# Side-chain swaps in a nanobody directed at a GyrI-like protein

The target was a GyrI-like domain-containing protein from Thermomonosporaceae.

Target sequence: MDPSTKGDGGLNAQDFEVYVLRTMACEESMSERALDRLGVSVAESEVTRQAVSAATQLAPGQVEELIEILGEGMTVVRRRDGEVATVVRRTFGTWPGLVFQVTANDAGICTDARFVRPPDQAPEKPSDPSALEPWKYTKDEIAEWFGPLEEGDAWPPFEEFGLHDAEAGQNHEYDVVFSWGLLQSIKPTR

Starting nanobody, numbered sequentially along the chain: DVQLVESGGGLVQAGGSLRVSCAASGRTFNISVMGWFRQAPGKEREFVAAILWFGDSTYYADSVKGRFTISRDSAKNTVYLQMNSLKPEDTAVYYCAAVGPRNAVYFRRPDENDYWGQGTQVTVSS

Modelled complex:
């Protein structure tokens, strides 16, 4: 039978990049520009999102299904001290300087999936929260700089936090929203 | 630019089942979450169930968990609420709601939802 049936037509790393992009809680124009750079229409991106969601069930999901999709350009680290914990890392051109990292337990179940900053890519701390830009900073960085963050609503991959900035004698409250631990929006609290 | 139309409400005896649906039309690409609220006479509108358009994640109010199931048909931009083991306390107008990407995390807050249907009456008799 035809050897081309679905071996090459399986999901790949760009399909996963589209999936992550479609789960960003950002302004619509940001997502649309990113899709355009990938050469993917909105309609195509929805088909891709459904396919990746069905194959991985990433929140929560099986890490081995993700490893198959991410292919070359991914790194996998497994613990050797009697604890089995798998860490998968992959970069995507949509988010330069950031790494998408998935951690799985010894049963292969994903327990964390978020963007992280490689140590050699650390950004300069913004002067105050109003200078925070979407897709530029991770939750971990914002918490380190301006935390602790106050937990709000959450349903993975989306998280909302309160940010209190008492610096310079002014009390400012912000709502910050993350997708996969990557900043999507910041606005003053009403 | 998005319109939501509910259907499937009606009268049902306690212990019975009913399925309501909500069809979205217009610029439905902007929808990130759809779901249901309900309002009984003299009470505030309350969250019932939601489904994320991005990963099939579902959420339920505690009062309906285990009895109600939300699902969707992406090809038809339609969300369904299957209501089983109905109780008189479930009597209410059921409203479909939807929200865009920026407010997806806030769906449970009625004031943050972008689009609402007109509602469909569900009445559960004893």
């Amino acid at each position: 039978m035809d050897p081309s049936t679905k071996g090459d037509g399986g999901l790949n790393a760009q399909d996963f990049e589209v999936y992550v992009l479609r789960t960003m809680a950002c302004e619509e124009s940001m997502s649309e520009r990113a899709l355009d750079r990938l050469g993917v229409s909105v309609a195509e991106s929805e088909v891709t999102r459904q396919a990746v969601s069905a194959a991985t069930q990433l929140a929560p999901g099986q890490v081995e299904e993700l490893i198959e999709i991410l292919g070359e350009g991914m790194t996998v680290v497994r613990r050797r001290d009697g604890e089995v914990a798998t860490v998968v890392r992959r970069t995507f051109g949509t988010w330069p300087g950031l790494v998408f990292q998935v951690t799985a337990n010894d049963a292969g179940i994903c327990t964390d999936a978020r963007f992280v900053r490689p140590p050699d890519q650390a950004p300069e701390k913004p002067s105050d929260p109003s200078a925070l830009e979407p897709w530029k900073y991770t939750k971990d960085e914002i918490a380190e700089w301006f935390g602790p963050l106050e937990e709000g609503d959450a349903w993975p991959p989306f998280e909302e936090f309160g940010l209190h900035d008492a610096e310079a004698g002014q009390n400012h409250e912000y709502d910050v929203v993350f997708s996969w631990g990557l900043l999507q929006s910041i606005k003053p609290t009403r | 630019d998005v319109q939501l139309v509910e259907s499937g409400g009606g009268l049902v005896q306690a212990g019975g089942s009913l399925r309501v649906s909500c069809a979205a039309s217009g610029r439905t690409f902007n929808i990130s979450v759809m779901g249901w609220f309900r309002q009984a006479p003299g009470k505030e509108r309350e969250f019932v169930a939601a489904i994320l358009w991005f990963g099939d994640s579902t959420y339920y109010a505690d009062s309906v968990k285990g009895r109600f199931t939300i699902s969707r048909d992406s090809a038809k931009n339609t969300v369904y609420l299957q209501m089983n083991s109905l109780k008189p306390e479930d009597t209410a107008v059921y409203y479909c709601a939807a929200v865009g990407p920026r407010n997806a995390v806030y769906f449970r807050r009625p004031d943050e939802n972008d689009y609402w249907g007109q509602g469909t009456q569900v009445t559960v008799s004893s």

All statements about binding rest on computed assessments of predicted structures, and neither the structures nor the outcomes were measured.

## Round 1: A50T and R108L

Against the target, the A50T/R108L form was predicted to perform far worse than the starting design, which served as the first baseline. The binder's Ala50 in CDR2 and Arg108 in CDR3 had both rested against target Trp155. The variant could not be placed reliably, so crowding of that ring by the branched threonine was only one possible explanation.

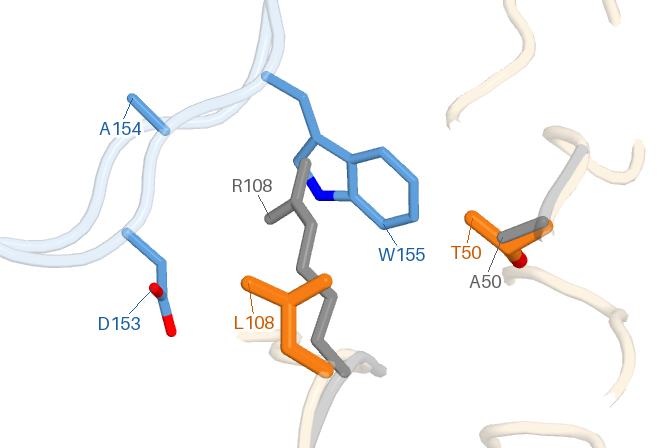
R108L and A50T laid onto the earlier pose, with old side chains gray, new ones orange and target Asp153, Ala154 and Trp155 blue. The close-ups each come from a single predicted structure, whose polar contacts are dashed; the text goes by what most predictions agree on, which may be fewer bonds.

## Round 2: A50Q and L52F

Per the model, A50Q with L52F probably lowered affinity sharply, and the pair was dropped. Both original CDR2 residues had lain against target Trp155. No dependable binding geometry emerged, perhaps because there was too little room around the tryptophan for two larger side chains.

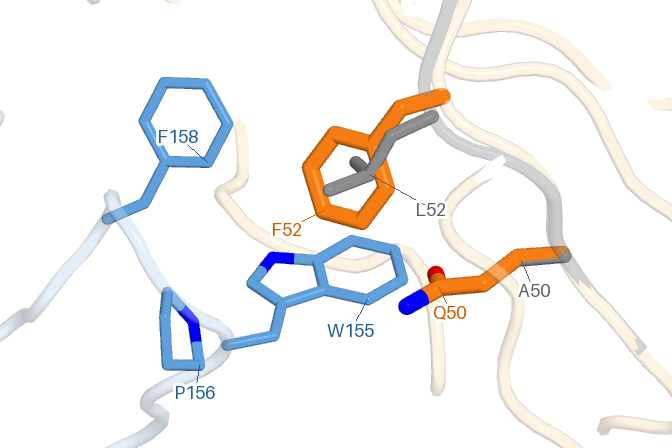
L52F and A50Q laid onto the earlier pose, beside target Trp155, Pro156 and Phe158.

## Round 3: R27G and L52I

The prediction marked R27G with L52I as probably neutral, leaving the baseline unchanged. In CDR1, glycine removed the salt bridge from Arg27 to target Glu28, while Ile52 kept the leucine's contact with target Trp155. Other binder contacts around that ring rearranged, and Arg108 gained a salt bridge to target Asp153. The lost bridge therefore appeared either dispensable or compensated.

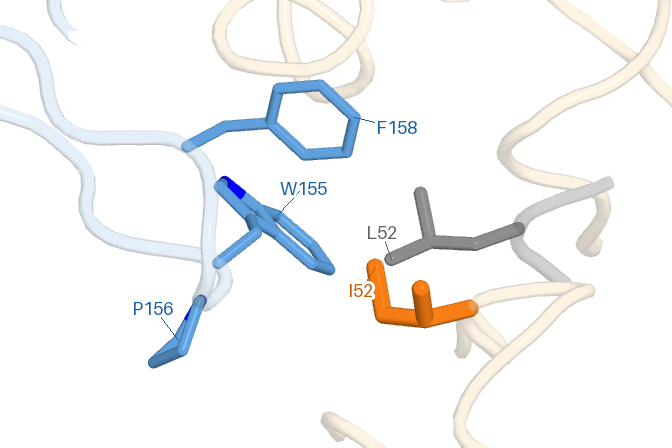
L52I with target Trp155, Pro156 and Phe158.

## Round 4: V33W and R102E

The V33W/R102E form performed far worse than the baseline in the model and was set aside. Val33 in CDR1 had touched target Trp155, and Arg102 in CDR3 had formed a salt bridge with target Glu27. Added bulk at the first site or charge repulsion at the second could have been responsible, but there was no trustworthy complex to inspect.

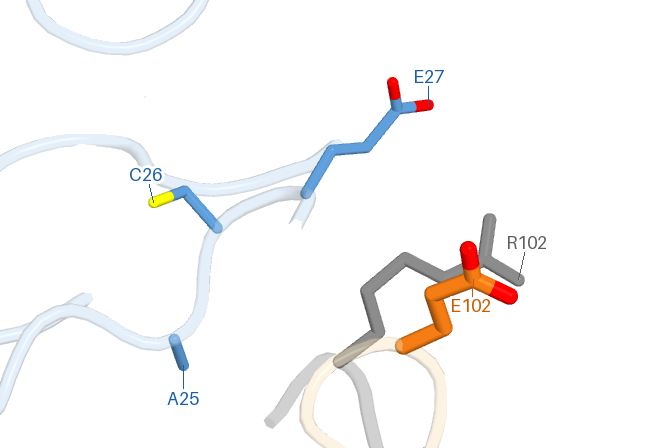
R102E laid onto the earlier pose, near target Ala25, Cys26 and Glu27.

## Round 5: W53F and G55Q

According to the model, W53F with G55Q probably boosted affinity greatly, and this variant became the baseline. In CDR2, Phe53 kept the tryptophan's backbone hydrogen bond to target Arg49. Gly55 had only grazed the target, whereas Gln55 formed a hydrogen bond with target Tyr19. Between them, binder Phe54 gained a backbone hydrogen bond to target Ser53.

The glutamine's long polar side chain offered a plausible explanation, although neither swap was tested alone. The gain came despite the loss of the binder's Arg27 salt bridge and of its Phe107 contact with target Trp155.

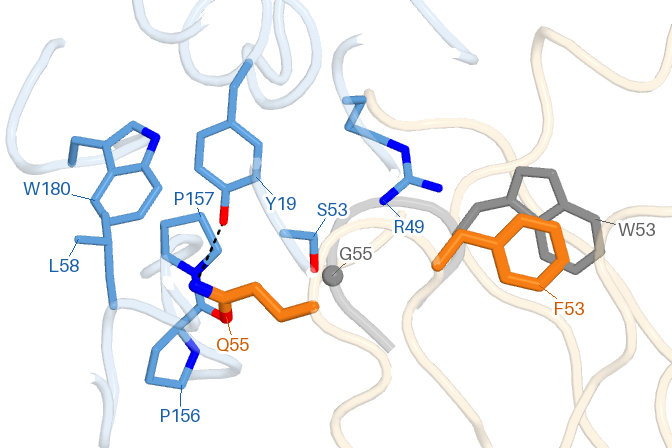
G55Q and W53F among target residues including Tyr19, Arg49 and Ser53.

## Round 6: A50Q and L52V

The A50Q/L52V variant was classed as probably a much weaker binder in the prediction and was not kept. In the baseline, binder Ala50 and Leu52 met target Trp155, and the leucine also reached target Phe158. As in round 2, no reliable arrangement was found. Gln50 had now fared badly beside both a larger and a smaller residue 52, which cast suspicion on the glutamine without isolating it.

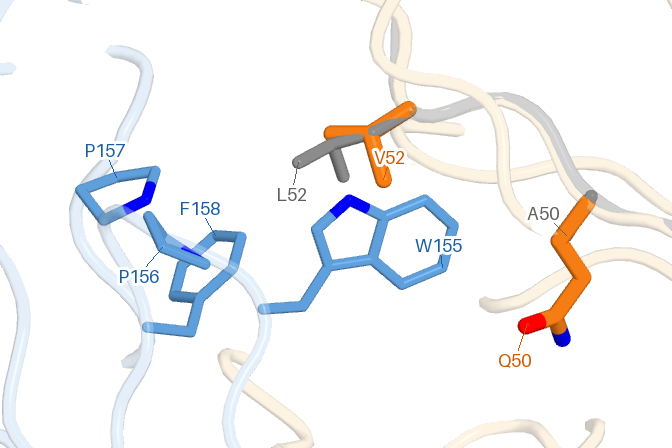
L52V and A50Q laid onto the earlier pose, with target Trp155 through Phe158.

## Round 7: I51F and R109K

Against the target, the I51F/R109K form was computed to fare far worse than the baseline, which stood. Ile51 in CDR2 had scarcely reached the target, and Phe51 made no stable contact. In CDR3, Arg109 had formed salt bridges with target Asp153 and Glu160, which lysine only brushed. Positive charge alone may have been insufficient, since arginine's broad guanidinium group spans two carboxylates more readily.

Binder Gln55 also exchanged its bond to target Tyr19 for contacts with target Pro156 and Pro157, so a disturbed CDR2 may have contributed.

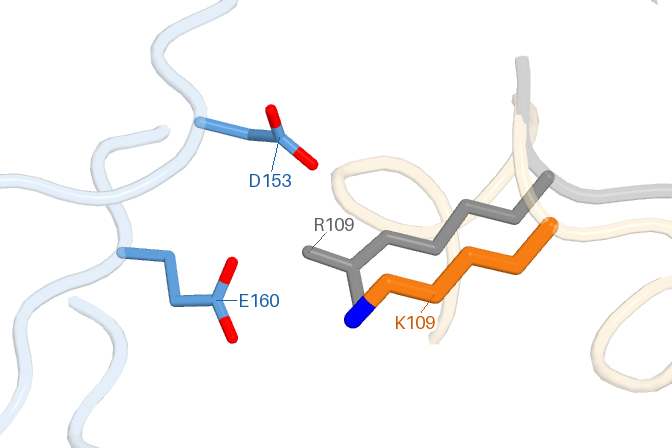
R109K with target Asp153 and Glu160.

## Round 8: L52Y and V105F

Per the model, L52Y with V105F probably caused a large loss of affinity, and neither swap was retained. Binder Leu52 had lain against target Trp155 and Phe158, while Val105 in CDR3 sat among target Asp153, Ala154, Phe158 and Glu160. Aromatic rings may have been too large for these sites, although the variant gave no dependable complex to confirm this.

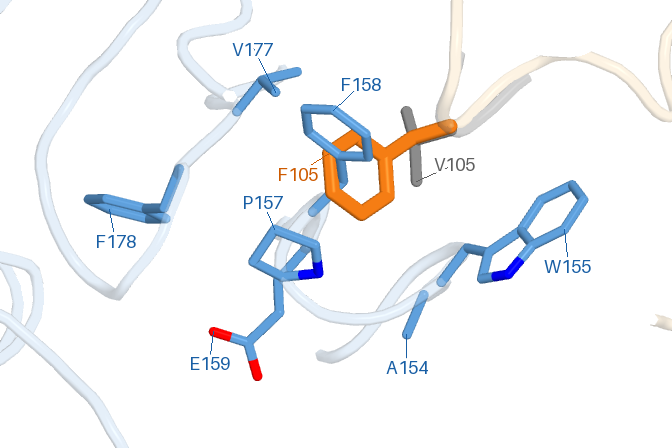
V105F laid onto the earlier pose, with target residues including Trp155, Phe158 and Val177.

## Round 9: F29L and R109Q

The prediction labelled F29L/R109Q as probably a weaker binder, and the baseline held. In CDR1, Leu29 preserved the backbone hydrogen bond to target Arg22 but moved its packing from target Val42 to Ala43 and Glu46. Neutral Gln109 lost both of the arginine's salt bridges. That loss echoed round 7 and seemed the likelier cause, though the swaps were not separated.

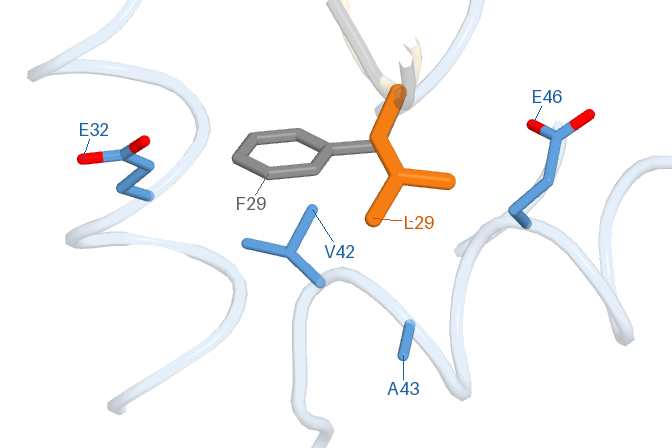
F29L with target Glu32, Val42, Ala43 and Glu46.

## Round 10: N30S and V105P

The N30S/V105P form was expected to perform far worse than the baseline and was discarded. Asn30 in CDR1 had touched and hydrogen-bonded to target Glu28, whereas the shorter serine found no lasting partner. Binder Pro105 retained target Phe158 but traded Asp153, Ala154 and Glu160 for Ala25 and Val177. Either the missing hydrogen bond or proline's constraint on the CDR3 backbone could have accounted for the decline.

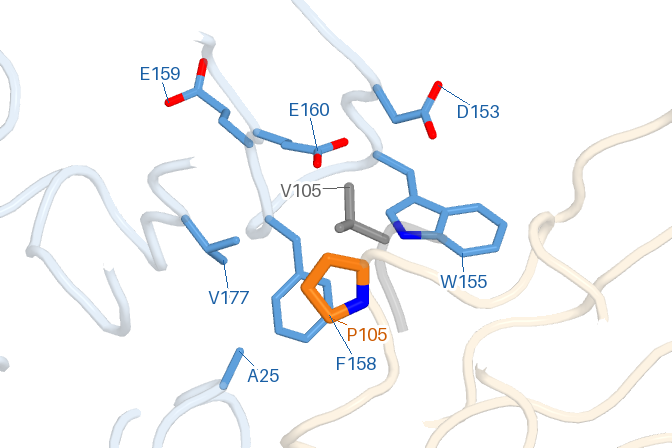
V105P with target residues including Ala25, Phe158, Glu160 and Val177.

## Round 11: F29Y and L52I

In the model, F29Y with L52I probably lowered affinity, so the baseline remained. Binder Tyr29 kept the contacts with target Arg22 and Val42 and added Glu46. Binder Ile52 still met target Trp155 but no longer reached Phe158. The same swap had appeared tolerable in round 3, before the leucine had acquired that second contact, which might explain the difference. A cost from the tyrosine could not be excluded.

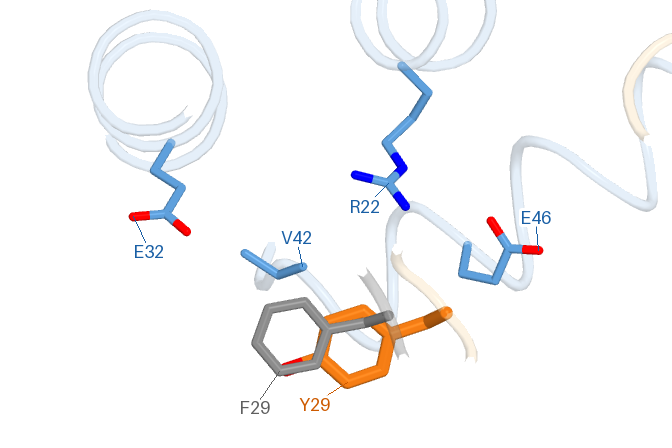
F29Y with target Arg22, Glu32, Val42 and Glu46.

## Round 12: V105F and R109K

The computed verdict on V105F/R109K was that it probably bound much more weakly, and it went no further. Binder Val105 and Arg109 had both engaged target Asp153 and Glu160, through packing and salt bridges respectively. The variant's placement was too uncertain to assign contacts. Each swap had already appeared in an unfavorable pair, consistent with a preference for compact valine and long arginine here.

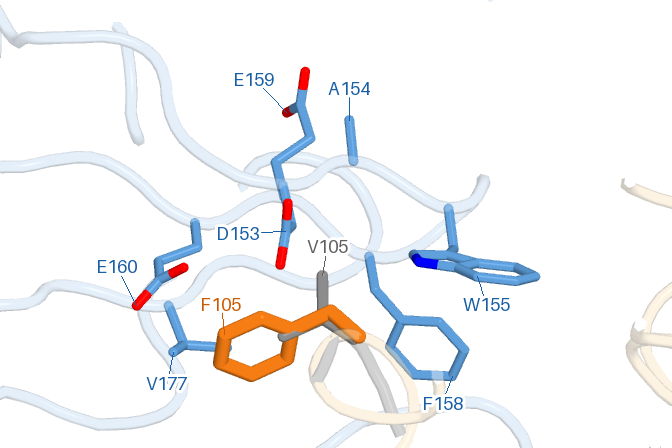
V105F with target residues including Asp153, Trp155, Phe158 and Glu160.

## Round 13: P101Y and V105M

Against the target, the P101Y/V105M form was predicted to do worse than the baseline and was not adopted. In CDR3, Pro101 had made only glancing contacts, whereas Tyr101 lay against target Arg22 and Thr23 and hydrogen-bonded to Arg49. Binder Met105 kept target Asp153 and Phe158 and reached Val177, but lost Ala154 and Glu160.

Elsewhere, binder Leu52 left target Phe158, and binder Phe54 lost a backbone hydrogen bond to target Arg49. The new contacts apparently did not repay the disruption of existing ones.

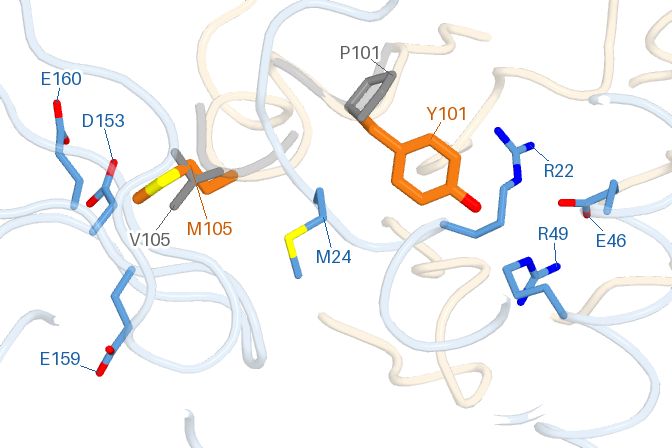
V105M and P101Y with target residues including Arg22, Arg49, Asp153 and Glu160.

## Round 14: F29E and S32E

Per the model, F29E with S32E probably boosted affinity, and both swaps entered the baseline. Binder Glu29 preserved the backbone bond to target Arg22 and the contact with Val42, so neither required an aromatic ring. Also in CDR1, Ser32 had lacked a stable partner, but its glutamate replacement formed a salt bridge with target Arg49 and rested against Phe158.

This new charge pair plausibly helped, as may a bridge gained between binder Arg108 and target Asp153. Binder Phe54, meanwhile, gave up its contacts with target Arg49.

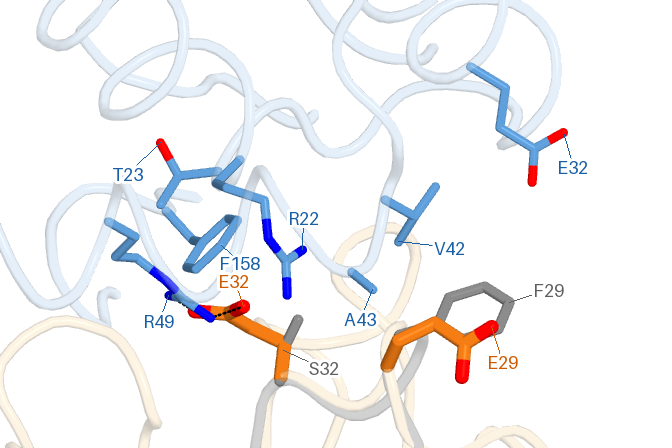
F29E and S32E with target residues including Arg22, Val42, Arg49 and Phe158.

## Round 15: E29Y and R102V

The prediction identified E29Y/R102V as probably a far poorer binder, leaving the baseline in place. Binder Tyr29 stayed against target Val42 but lost the backbone bond to Arg22, which tyrosine had maintained in round 11. Binder Arg102 had touched target Cys26 and formed a salt bridge with Glu27, whereas the short, uncharged valine only skimmed that loop. Together with round 4, this suggested that the arginine mattered.

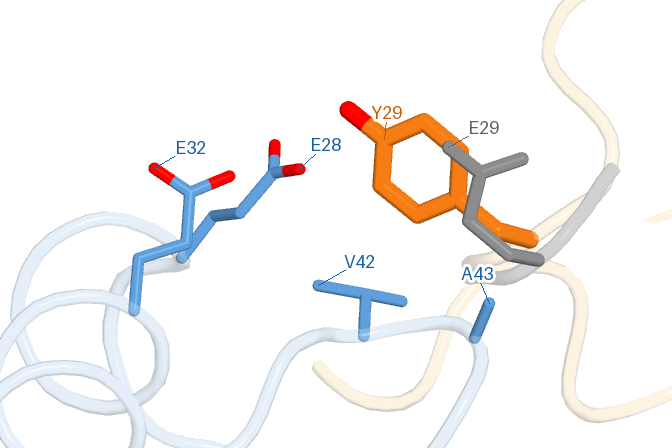
E29Y with target Glu28, Glu32, Val42 and Ala43.

## Round 16: F53W and Y106R

The F53W/Y106R form was predicted to perform better than the baseline and replaced it. Binder residue 53 made only marginal contact before and after its return to tryptophan. In CDR3, Tyr106 had lain against target Glu160 and Val177, whereas Arg106 formed salt bridges with target Glu160 and Asp175. Binder Val105 and Arg109 also recovered contacts with target Ala154 and Asp153, respectively. Better charge matching seemed the likeliest explanation, apparently outweighing the new arginine's proximity to positively charged target Lys187.

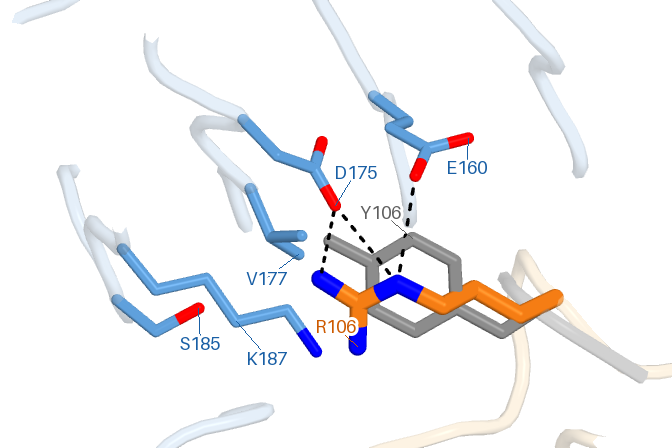
Y106R with target Glu160, Asp175, Val177, Ser185 and Lys187.

## The resulting design and the target's preferences

The round 16 variant was the best overall, with a confidently modelled interface and far better predicted binding than the start. It carried F29E, S32E, G55Q and Y106R.

Final sequence: DVQLVESGGGLVQAGGSLRVSCAASGRTENIEVMGWFRQAPGKEREFVAAILWFQDSTYYADSVKGRFTISRDSAKNTVYLQMNSLKPEDTAVYYCAAVGPRNAVRFRRPDENDYWGQGTQVTVSS

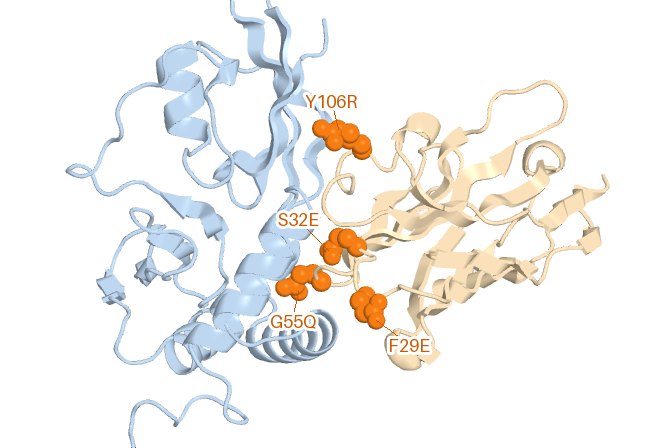
The whole final complex, with the target pale blue, the binder pale orange and side chains that differ from the start as orange spheres.

Because swaps always came in pairs, preferences at single positions remained inferences. The predictions favored an arginine-rich CDR3 facing the target's acidic residues, with binder Arg102 paired to Glu27, Arg106 to Glu160 and Asp175, Arg108 to Asp153, and Arg109 to Asp153 and Glu160.

They also favored close packing around target Trp155 and Phe158. Binder Phe47, Ala50, Leu52, Tyr59, Phe107 and Arg108 surrounded the tryptophan, while Leu52, Ala104 and Val105 met the phenylalanine. A small residue at 50, leucine at 52 and compact valine at 105 appeared to suit this surface. Nearby, the binder's aromatic Phe54 lay against target Tyr19, Thr23, Pro156, Pro157 and Trp180.

At binder positions that had offered little contact, the predictions favored longer polar side chains, namely glutamate at 32 for target Arg49 and glutamine at 55 for target Tyr19. Glutamate sufficed at binder position 29. They weighed against variants that enlarged binder residues 33, 50 or 52, replaced Val105, removed the positive charge at 102, or exchanged Arg109 even for lysine.